The starting design was a 79-residue minibinder with three helices, and modelling found no settled way for it to sit on its target, a bacterial VapC family toxin from a type II toxin-antitoxin system. All structures and shifts in binding described here were computed, not measured.

Target sequence: MSLEFVLDASVTVAWLFQDETASSTDALLDELNQDGRAVVAMHWALEVSNTLLMAERRRRSSAAESAHFLGILGALPIETDQETASNAGTTALALARSHDLTLYDSAYLELAMRRNLPLATLDKDLRAAARKTGVQCLPAKL

Starting design: MDEEELREKAYRFFERLKRLYKYLFKRFDGNLEGLEDFLRRNKDTFSYFIPEDDIDEFIEFILDYLLEYAEEDDDDDDR

Structure prediction before any mutation:
């Protein structure tokens, strides 16, 4: 089963920080281990890295855990979309206004719409906006 | 650092990353040598909380936990 999806920071960091969604987000990691692929917005790496930094500052994790996690992510079939910035002031901004999203979140929705791909996110507001625009969310259930 | 403390730190590190190491383990065709090489190439990151003289043993404990985890995962693939 080959799956391609837009991956946001919330699903990504859930792979490191085990919580109640671990089994459903692990299924997405299993897809990437097989024939699956992920596409991310240009700011994804900064969002993930910032979450790791904040977790270190709160002593939830260590710098060693962050370094190894980022190394593993580099081995996954994750493509960075190159059009996030050029769509930021047009489609992404319009989506942010219409659905009360941050621009960072609306950029993932814009990417999913533009690539005609499902959107992997744990953010409830982003999932609600995706449903209103006809974008399938992953995991299907939270 | 005494052995029990070192084992506990290795277990906490393993627990944090085990799901992601499942992916790497499969990418190395179930070969721990490739995973060991990955850990050792990144070993300097451990010096922040493991004394340098203990890092090799720390990595050995991580590999022991990963091998046990991989064996359980193979058994769970039956449907």
């Amino acid at each position: 089963m080959s799956l391609e999806f837009v991956l946001d920071a919330s699903v990504t960091v859930a792979w490191l920080f085990q919580d109640e969604t671990a089994s459903s987000t692990d299924a997405l990691l299993d897809e990437l281990n097989q024939d699956g692929r992920a596409v991310v917005a240009m700011h994804w790496a900064l969002e993930v890295s910032n979450t790791l930094l904040m977790a270190e500052r709160r002593r939830r994790s260590s710098a060693a855990e962050s370094a190894h996690f980022l190394g593993i992510l580099g081995a996954l079939p994750i493509e960075t979309d190159q059009e996030t910035a050029s769509n930021a002031g047009t489609t992404a901004l319009a989506l942010a206004r219409s659905h009360d999203l941050t621009l960072y979140d609306s950029a993932y929705l814009e990417l999913a719409m533009r690539r005609n791909l499902p959107l992997a996110t744990l953010d409830k507001d982003l999932r609600a906006a995706a449903r209103k625009t006809g974008v399938q969310c992953l995991p299907a259930k939270l | 650092m005494d052995e029990e403390e070192l084992r506990e730190k290795a277990y906490r590190f393993f627990e944090r990353l085990k799901r992601l190491y499942k992916y790497l383990f499969k990418r190395f065709d179930g070969n721990l040598e490739g995973l060991e090489d990955f850990l050792r190439r990144n070993k300097d990151t451990f010096s922040y909380f493991i004394p340098e003289d203990d890092i090799d043993e720390f990595i050995e404990f991580i590999l022991d936990y990963l091998l046990e985890y991989a064996e359980e995962d193979d058994d769970d693939d039956d449907r």

Every swap was made in the binder, and each step was built on and compared with the running best.

## Step 1: positions 21 and 38

Together, p.Tyr21Lys in helix 1 and p.Phe38Asn in helix 2 lowered computed binding. Both traded aromatic rings for more polar groups, but neither design had a reliable placement, so contacts could not explain the drop.

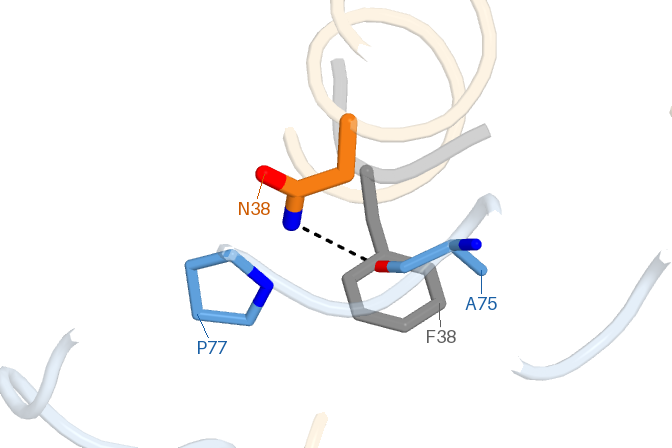
The p.Phe38Asn swap near target Ala75 and Pro77, with the old binder overlaid on the new pose, the old side chain gray, the new one orange and target residues blue. Each close-up shows one of several predicted models, with close polar atoms joined by dashes; the text follows the consensus of the predictions, so the two can differ.

## Step 2: position 38

With p.Phe38His, computed binding stayed about level. A more polar ring in helix 2 left the placement uncertain, and the start remained the running best.

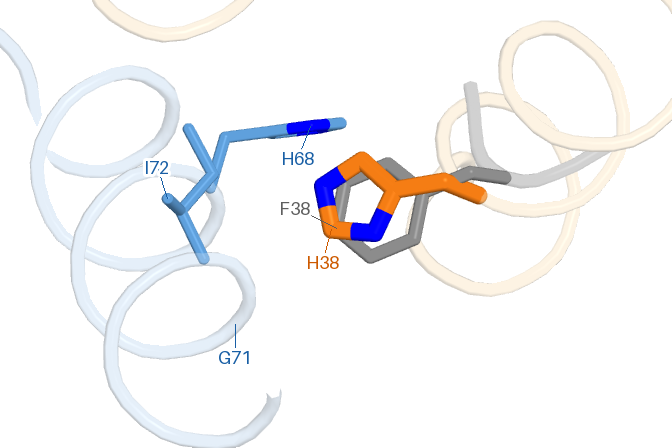
The p.Phe38His swap beside target His68, Gly71 and Ile72.

## Step 3: position 16

The predicted effect of p.Arg16Tyr was negative. Helix 1 lost a flexible, positively charged side chain, though without a dependable pose the cause stayed unclear.

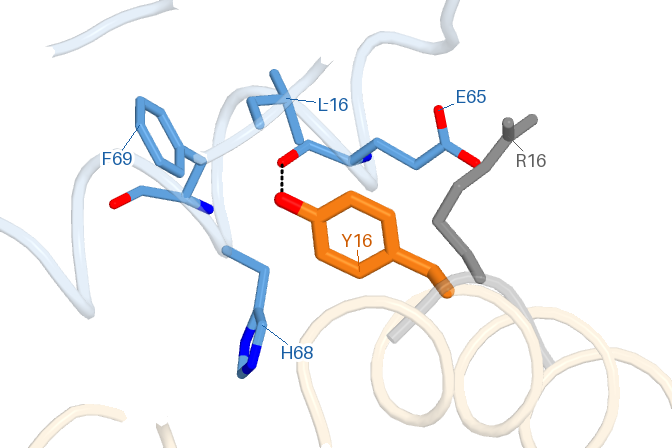
The p.Arg16Tyr swap near target Leu16, Glu65, His68 and Phe69, with the old binder overlaid on the new pose.

## Step 4: positions 13 and 38

A design carrying p.Phe13Met and p.Phe38Lys underperformed in silico. Helices 1 and 2 each lost a ring, but the binder still had no clear position, and neither swap could be singled out.

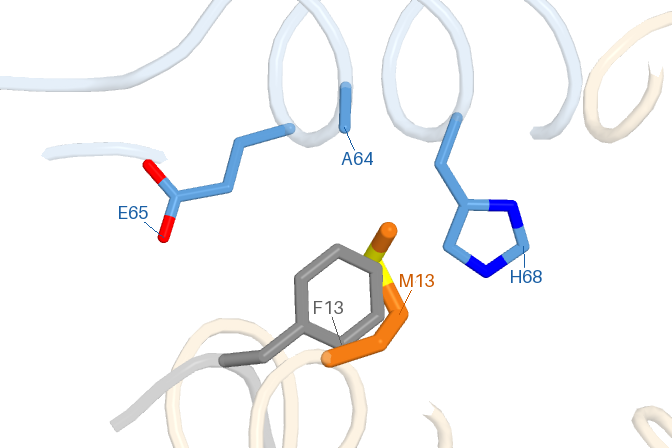
The p.Phe13Met swap beside target Ala64, Glu65 and His68.

## Step 5: position 23

Computed binding went up with p.Tyr23Val, which was carried forward. The binder now took a defined position, with Val23 in helix 1 resting against target Leu29 and Asn33 and its backbone hydrogen-bonding to that asparagine. A compact hydrophobic side chain may have let the helix approach where tyrosine was too bulky.

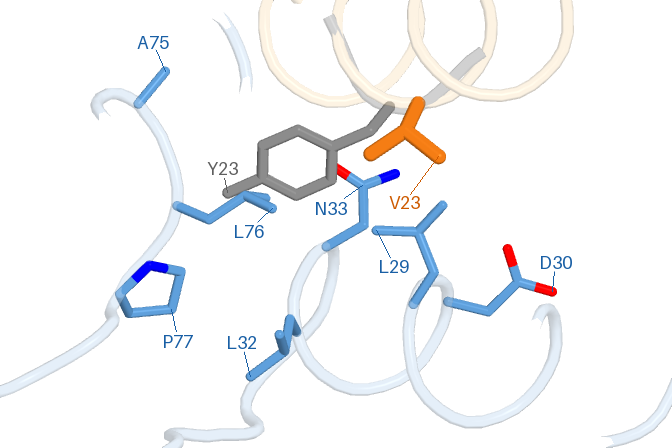
The p.Tyr23Val swap among target residues including Leu29, Asp30 and Asn33.

## Step 6: positions 20 and 39

Combining p.Leu20Ser with p.Leu39Gln sent computed binding sharply down, and the defined pose was lost. Leu20 in helix 1 had nestled among target Trp15, Leu29, Phe69 and Ile72, whereas Leu39 in helix 2 had only grazed target His68. Putting a small polar serine against that hydrophobic patch was the likelier cause, although the swaps were not tested separately.

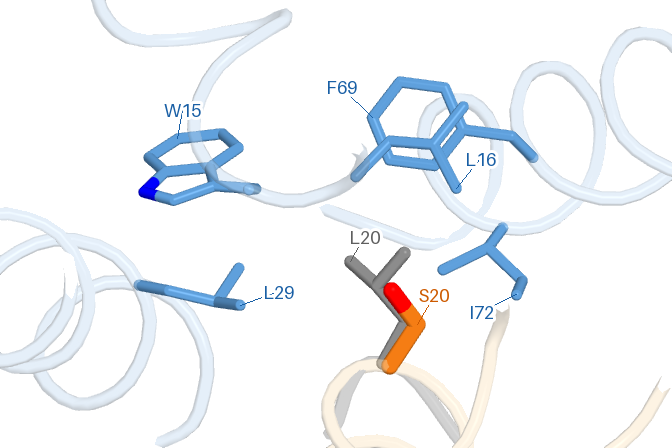
The p.Leu20Ser swap facing target Trp15, Leu16, Leu29, Phe69 and Ile72.

## Step 7: position 17

The p.Leu17Phe variant outperformed the running best in silico and replaced it. In helix 1, leucine had touched only target Phe69, while phenylalanine also reached target Leu16, Glu65, His68 and Ile72, probably filling the space better. Binder Tyr21 and Tyr48 gained contact with target His68 and Ala64 respectively, and binder Leu20 parted from target Trp15.

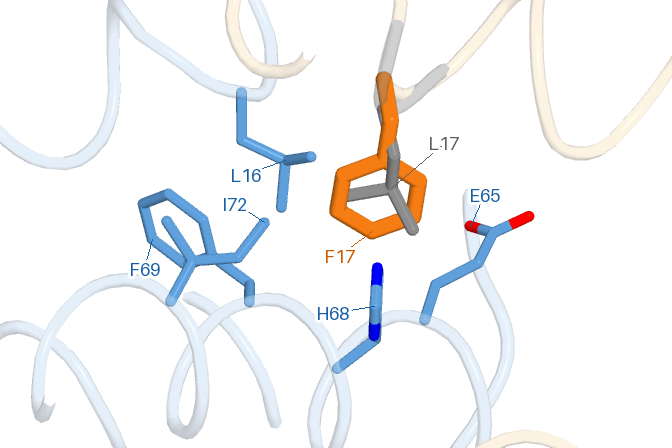
The p.Leu17Phe swap among target Leu16, Glu65, His68, Phe69 and Ile72.

## Step 8: position 27

For p.Arg27Leu, the predicted effect was positive, and the swap was kept. This helix 1 position gave up a hydrogen bond to the backbone of target Ala75 and instead lay against target Asn33 and Leu76. Binder Arg16 also lost its hydrogen bond to the backbone of target Arg60. Nonpolar packing apparently outweighed these losses.

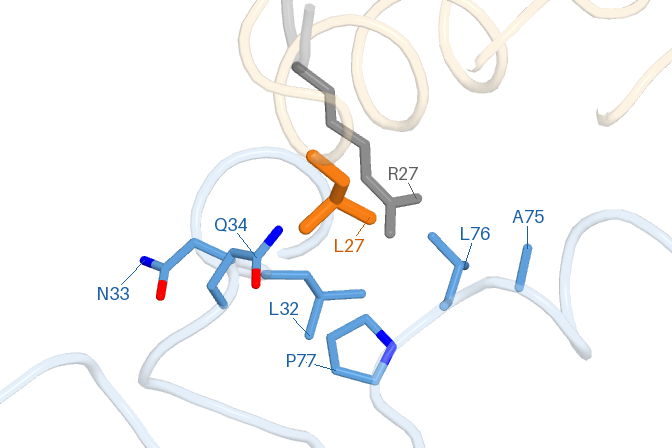
The p.Arg27Leu swap near target residues including Asn33, Ala75 and Leu76.

## Step 9: position 78

The p.Asp78Asn swap made no clear difference to computed binding and was dropped. It removed a charge from the binder's tail, where neither residue held any lasting contact with the target.

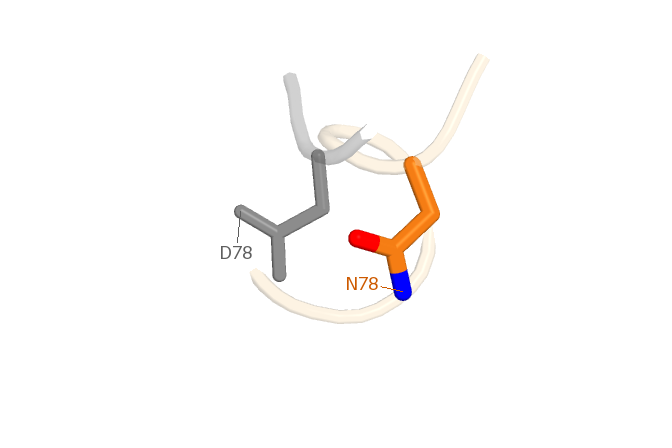
The p.Asp78Asn swap, with no target residue close enough to draw.

## Step 10: position 65

After p.Tyr65Phe, computed binding held steady, and the running best was unchanged. This helix 3 ring made no stable contact with the target, with or without its hydroxyl.

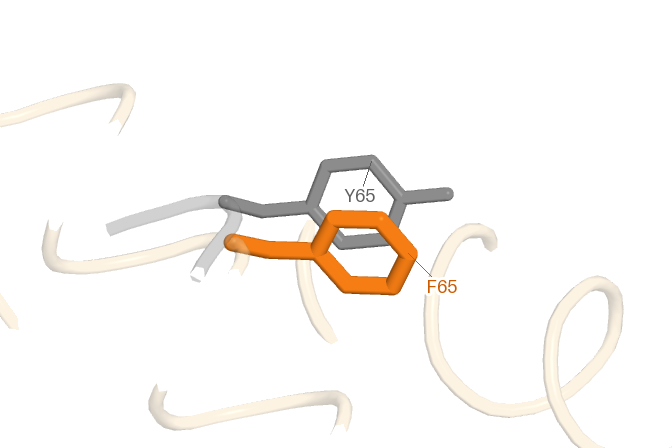
The p.Tyr65Phe swap, with no target residue in drawing range.

## Step 11: position 38

The p.Phe38Ser variant underperformed badly in silico. Phe38 had covered target Gly71, Ile72 and Ala75, whereas serine hydrogen-bonded to target His68. Further along helix 2, Thr45 and Phe46 lost their hold on that histidine. Binder Phe46 now met target Ala64, and binder Phe13 met target Ala64 and Glu65. The ring probably anchored helix 2 on the shallow surface offered by glycine and alanine, a role the new contacts did not replace.

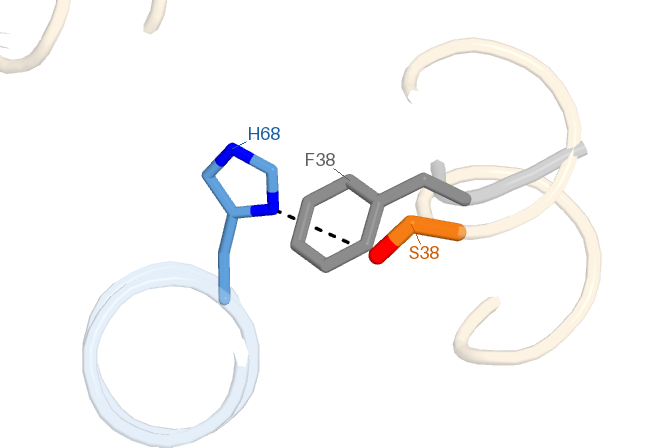
The p.Phe38Ser swap beside target His68, with the old binder overlaid on the new pose.

## Step 12: positions 45 and 53

Pairing p.Thr45Ser with p.Asp53Glu raised computed binding, and both were carried forward. Ser45 in helix 2 kept threonine's packing against target Ala67 and His68 and its hydrogen bond to the histidine. Position 53 in helix 3 had no persistent partner on the target either way. The contacts did not explain the gain or show which swap produced it.

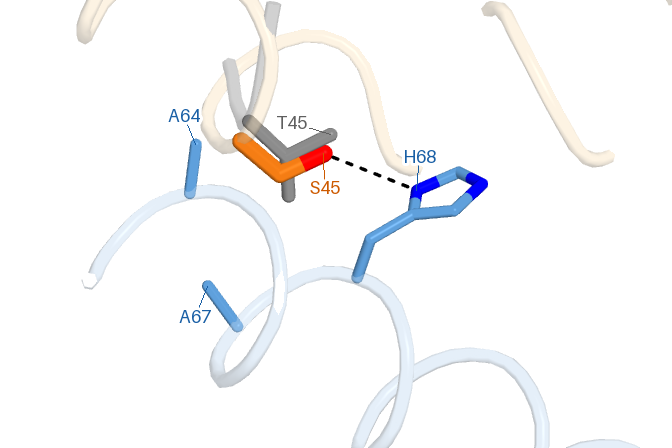
The p.Thr45Ser swap beside target Ala64, Ala67 and His68.

## Step 13: position 24

Computed binding went down with p.Leu24Met. Leucine in helix 1 had spanned target Ile72 and Ala75, but methionine kept only the isoleucine. Both side chains are hydrophobic, so leucine's branched shape seemed the better fit.

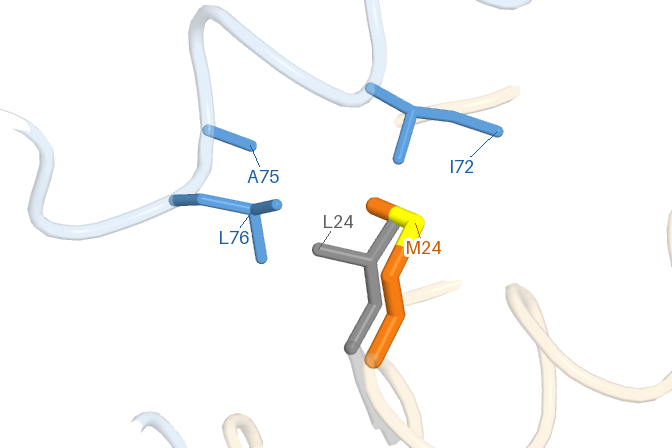
The p.Leu24Met swap facing target Ile72, Ala75 and Leu76.

## Step 14: positions 64 and 73

The joint predicted effect of p.Asp64Glu and p.Asp73Val was neutral, and neither was kept. These helix 3 positions did not engage the target steadily before or after. Binder Arg19 picked up a contact with target Gln18, to no evident benefit.

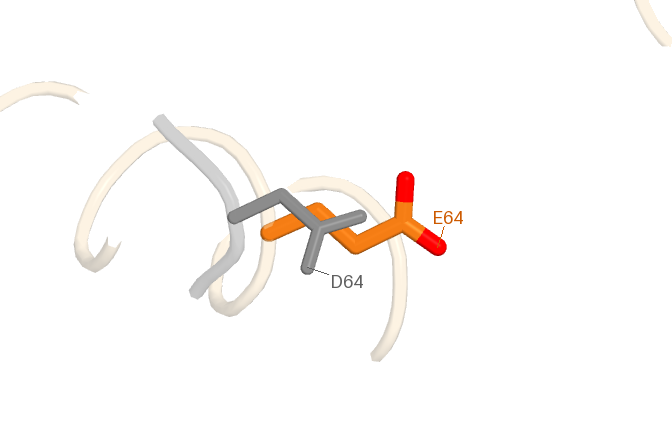
The p.Asp64Glu swap, with no target residue near enough to show.

## Step 15: positions 16 and 24

With p.Arg16Lys and p.Leu24Asn, both in helix 1, the predicted effect was strongly negative. Lys16 preserved arginine's packing against target Leu16 and Glu65 and the salt bridge to that glutamate, adding a hydrogen bond to the backbone of target Arg60. Asn24, however, left target Ile72 and Ala75 to touch and hydrogen-bond with target Asn33.

Nearby, binder Leu20 traded target Leu29 for Trp15, and binder Arg19 hydrogen-bonded to that tryptophan's backbone. Binder Val23 gained target Asp30, while binder Leu27 lost target Asn33. Lost hydrophobic packing at position 24 was the more plausible cause, consistent with step 13, but neither swap was tried alone.

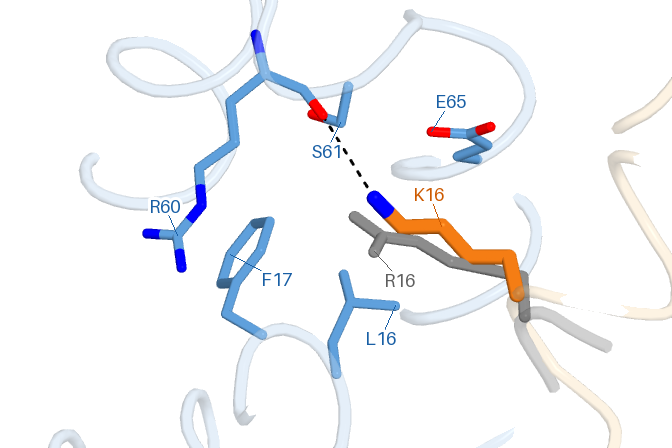
The p.Arg16Lys swap near target residues including Leu16, Arg60 and Glu65.

## Step 16: positions 65 and 77

A variant with p.Tyr65Phe and p.Asp77Glu roughly tied the running best in silico and was set aside. Neither the helix 3 ring nor the acidic tail residue had a regular target contact in either form.

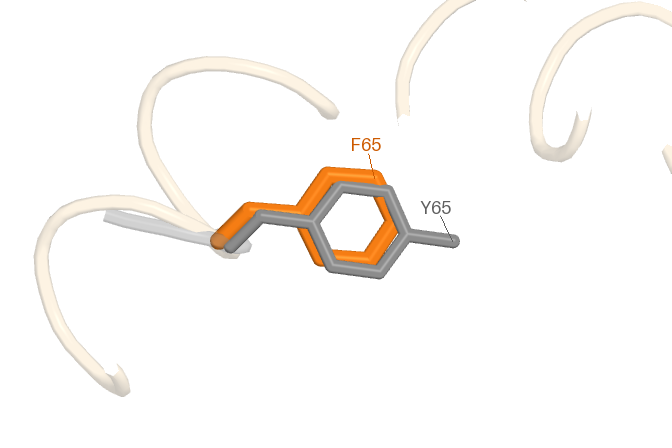
The p.Tyr65Phe swap in this variant, with no target residue close enough to draw.

## Step 17: position 75

Computed binding was essentially unmoved by p.Asp75Ala, which was not retained. The swap removed a charge late in helix 3, where neither side chain stayed in touch with the target.

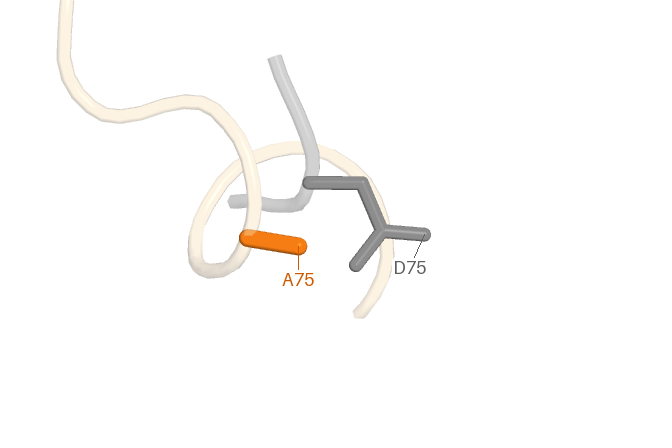
The p.Asp75Ala swap, with no target residue in drawing range.

## Step 18: position 71

The p.Glu71Lys swap had no appreciable predicted effect, so the running best stood. Even a charge reversal was tolerated, presumably because this helix 3 position formed no sustained target contact.

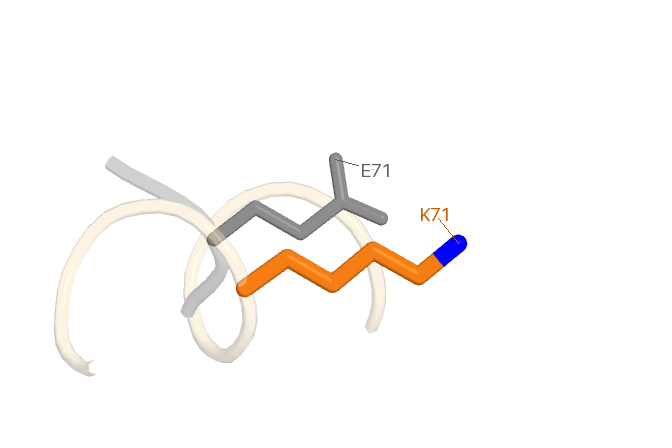
The p.Glu71Lys swap, with no target residue near enough to show.

## The final design and what the target favored

The overall best was the design from step 12, carrying p.Leu17Phe, p.Tyr23Val, p.Arg27Leu, p.Thr45Ser and p.Asp53Glu. It far outperformed the start in silico and had a confidently modelled interface.

Final design: MDEEELREKAYRFFERFKRLYKVLFKLFDGNLEGLEDFLRRNKDSFSYFIPEEDIDEFIEFILDYLLEYAEEDDDDDDR

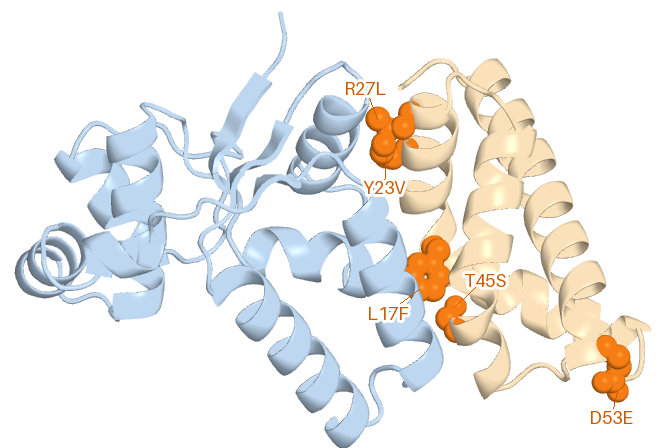
The whole final complex, with the target pale blue, the binder pale orange and side chains that differ from the start as orange spheres.

The predictions favored a hydrophobic face on helix 1, laid over target Leu16, Leu29, Phe69, Ile72 and Ala75 and reaching Asn33. In the binder, that meant an aromatic ring at 17, leucines at 20, 24 and 27, and a compact valine at 23. Alongside these, binder Arg16 and Arg19 formed salt bridges with target Glu65 and Asp26 respectively.

On helix 2, the favored design set Phe38 against target Gly71, Ile72 and Ala75, and a small hydroxyl side chain at 45 against target His68. Binder Phe13, Phe17, Tyr21 and Phe46 also gathered around that histidine, while binder Tyr48 and Phe49 covered target Ala64, though most of these rings were never varied individually.

The predictions argued against tyrosine at binder position 23, arginine at 27, methionine at 24 and serine at 38. On the weaker evidence of paired swaps, they also disfavored small polar residues at 20 and 24. Changes confined to helix 3 and the tail brought no predicted gain.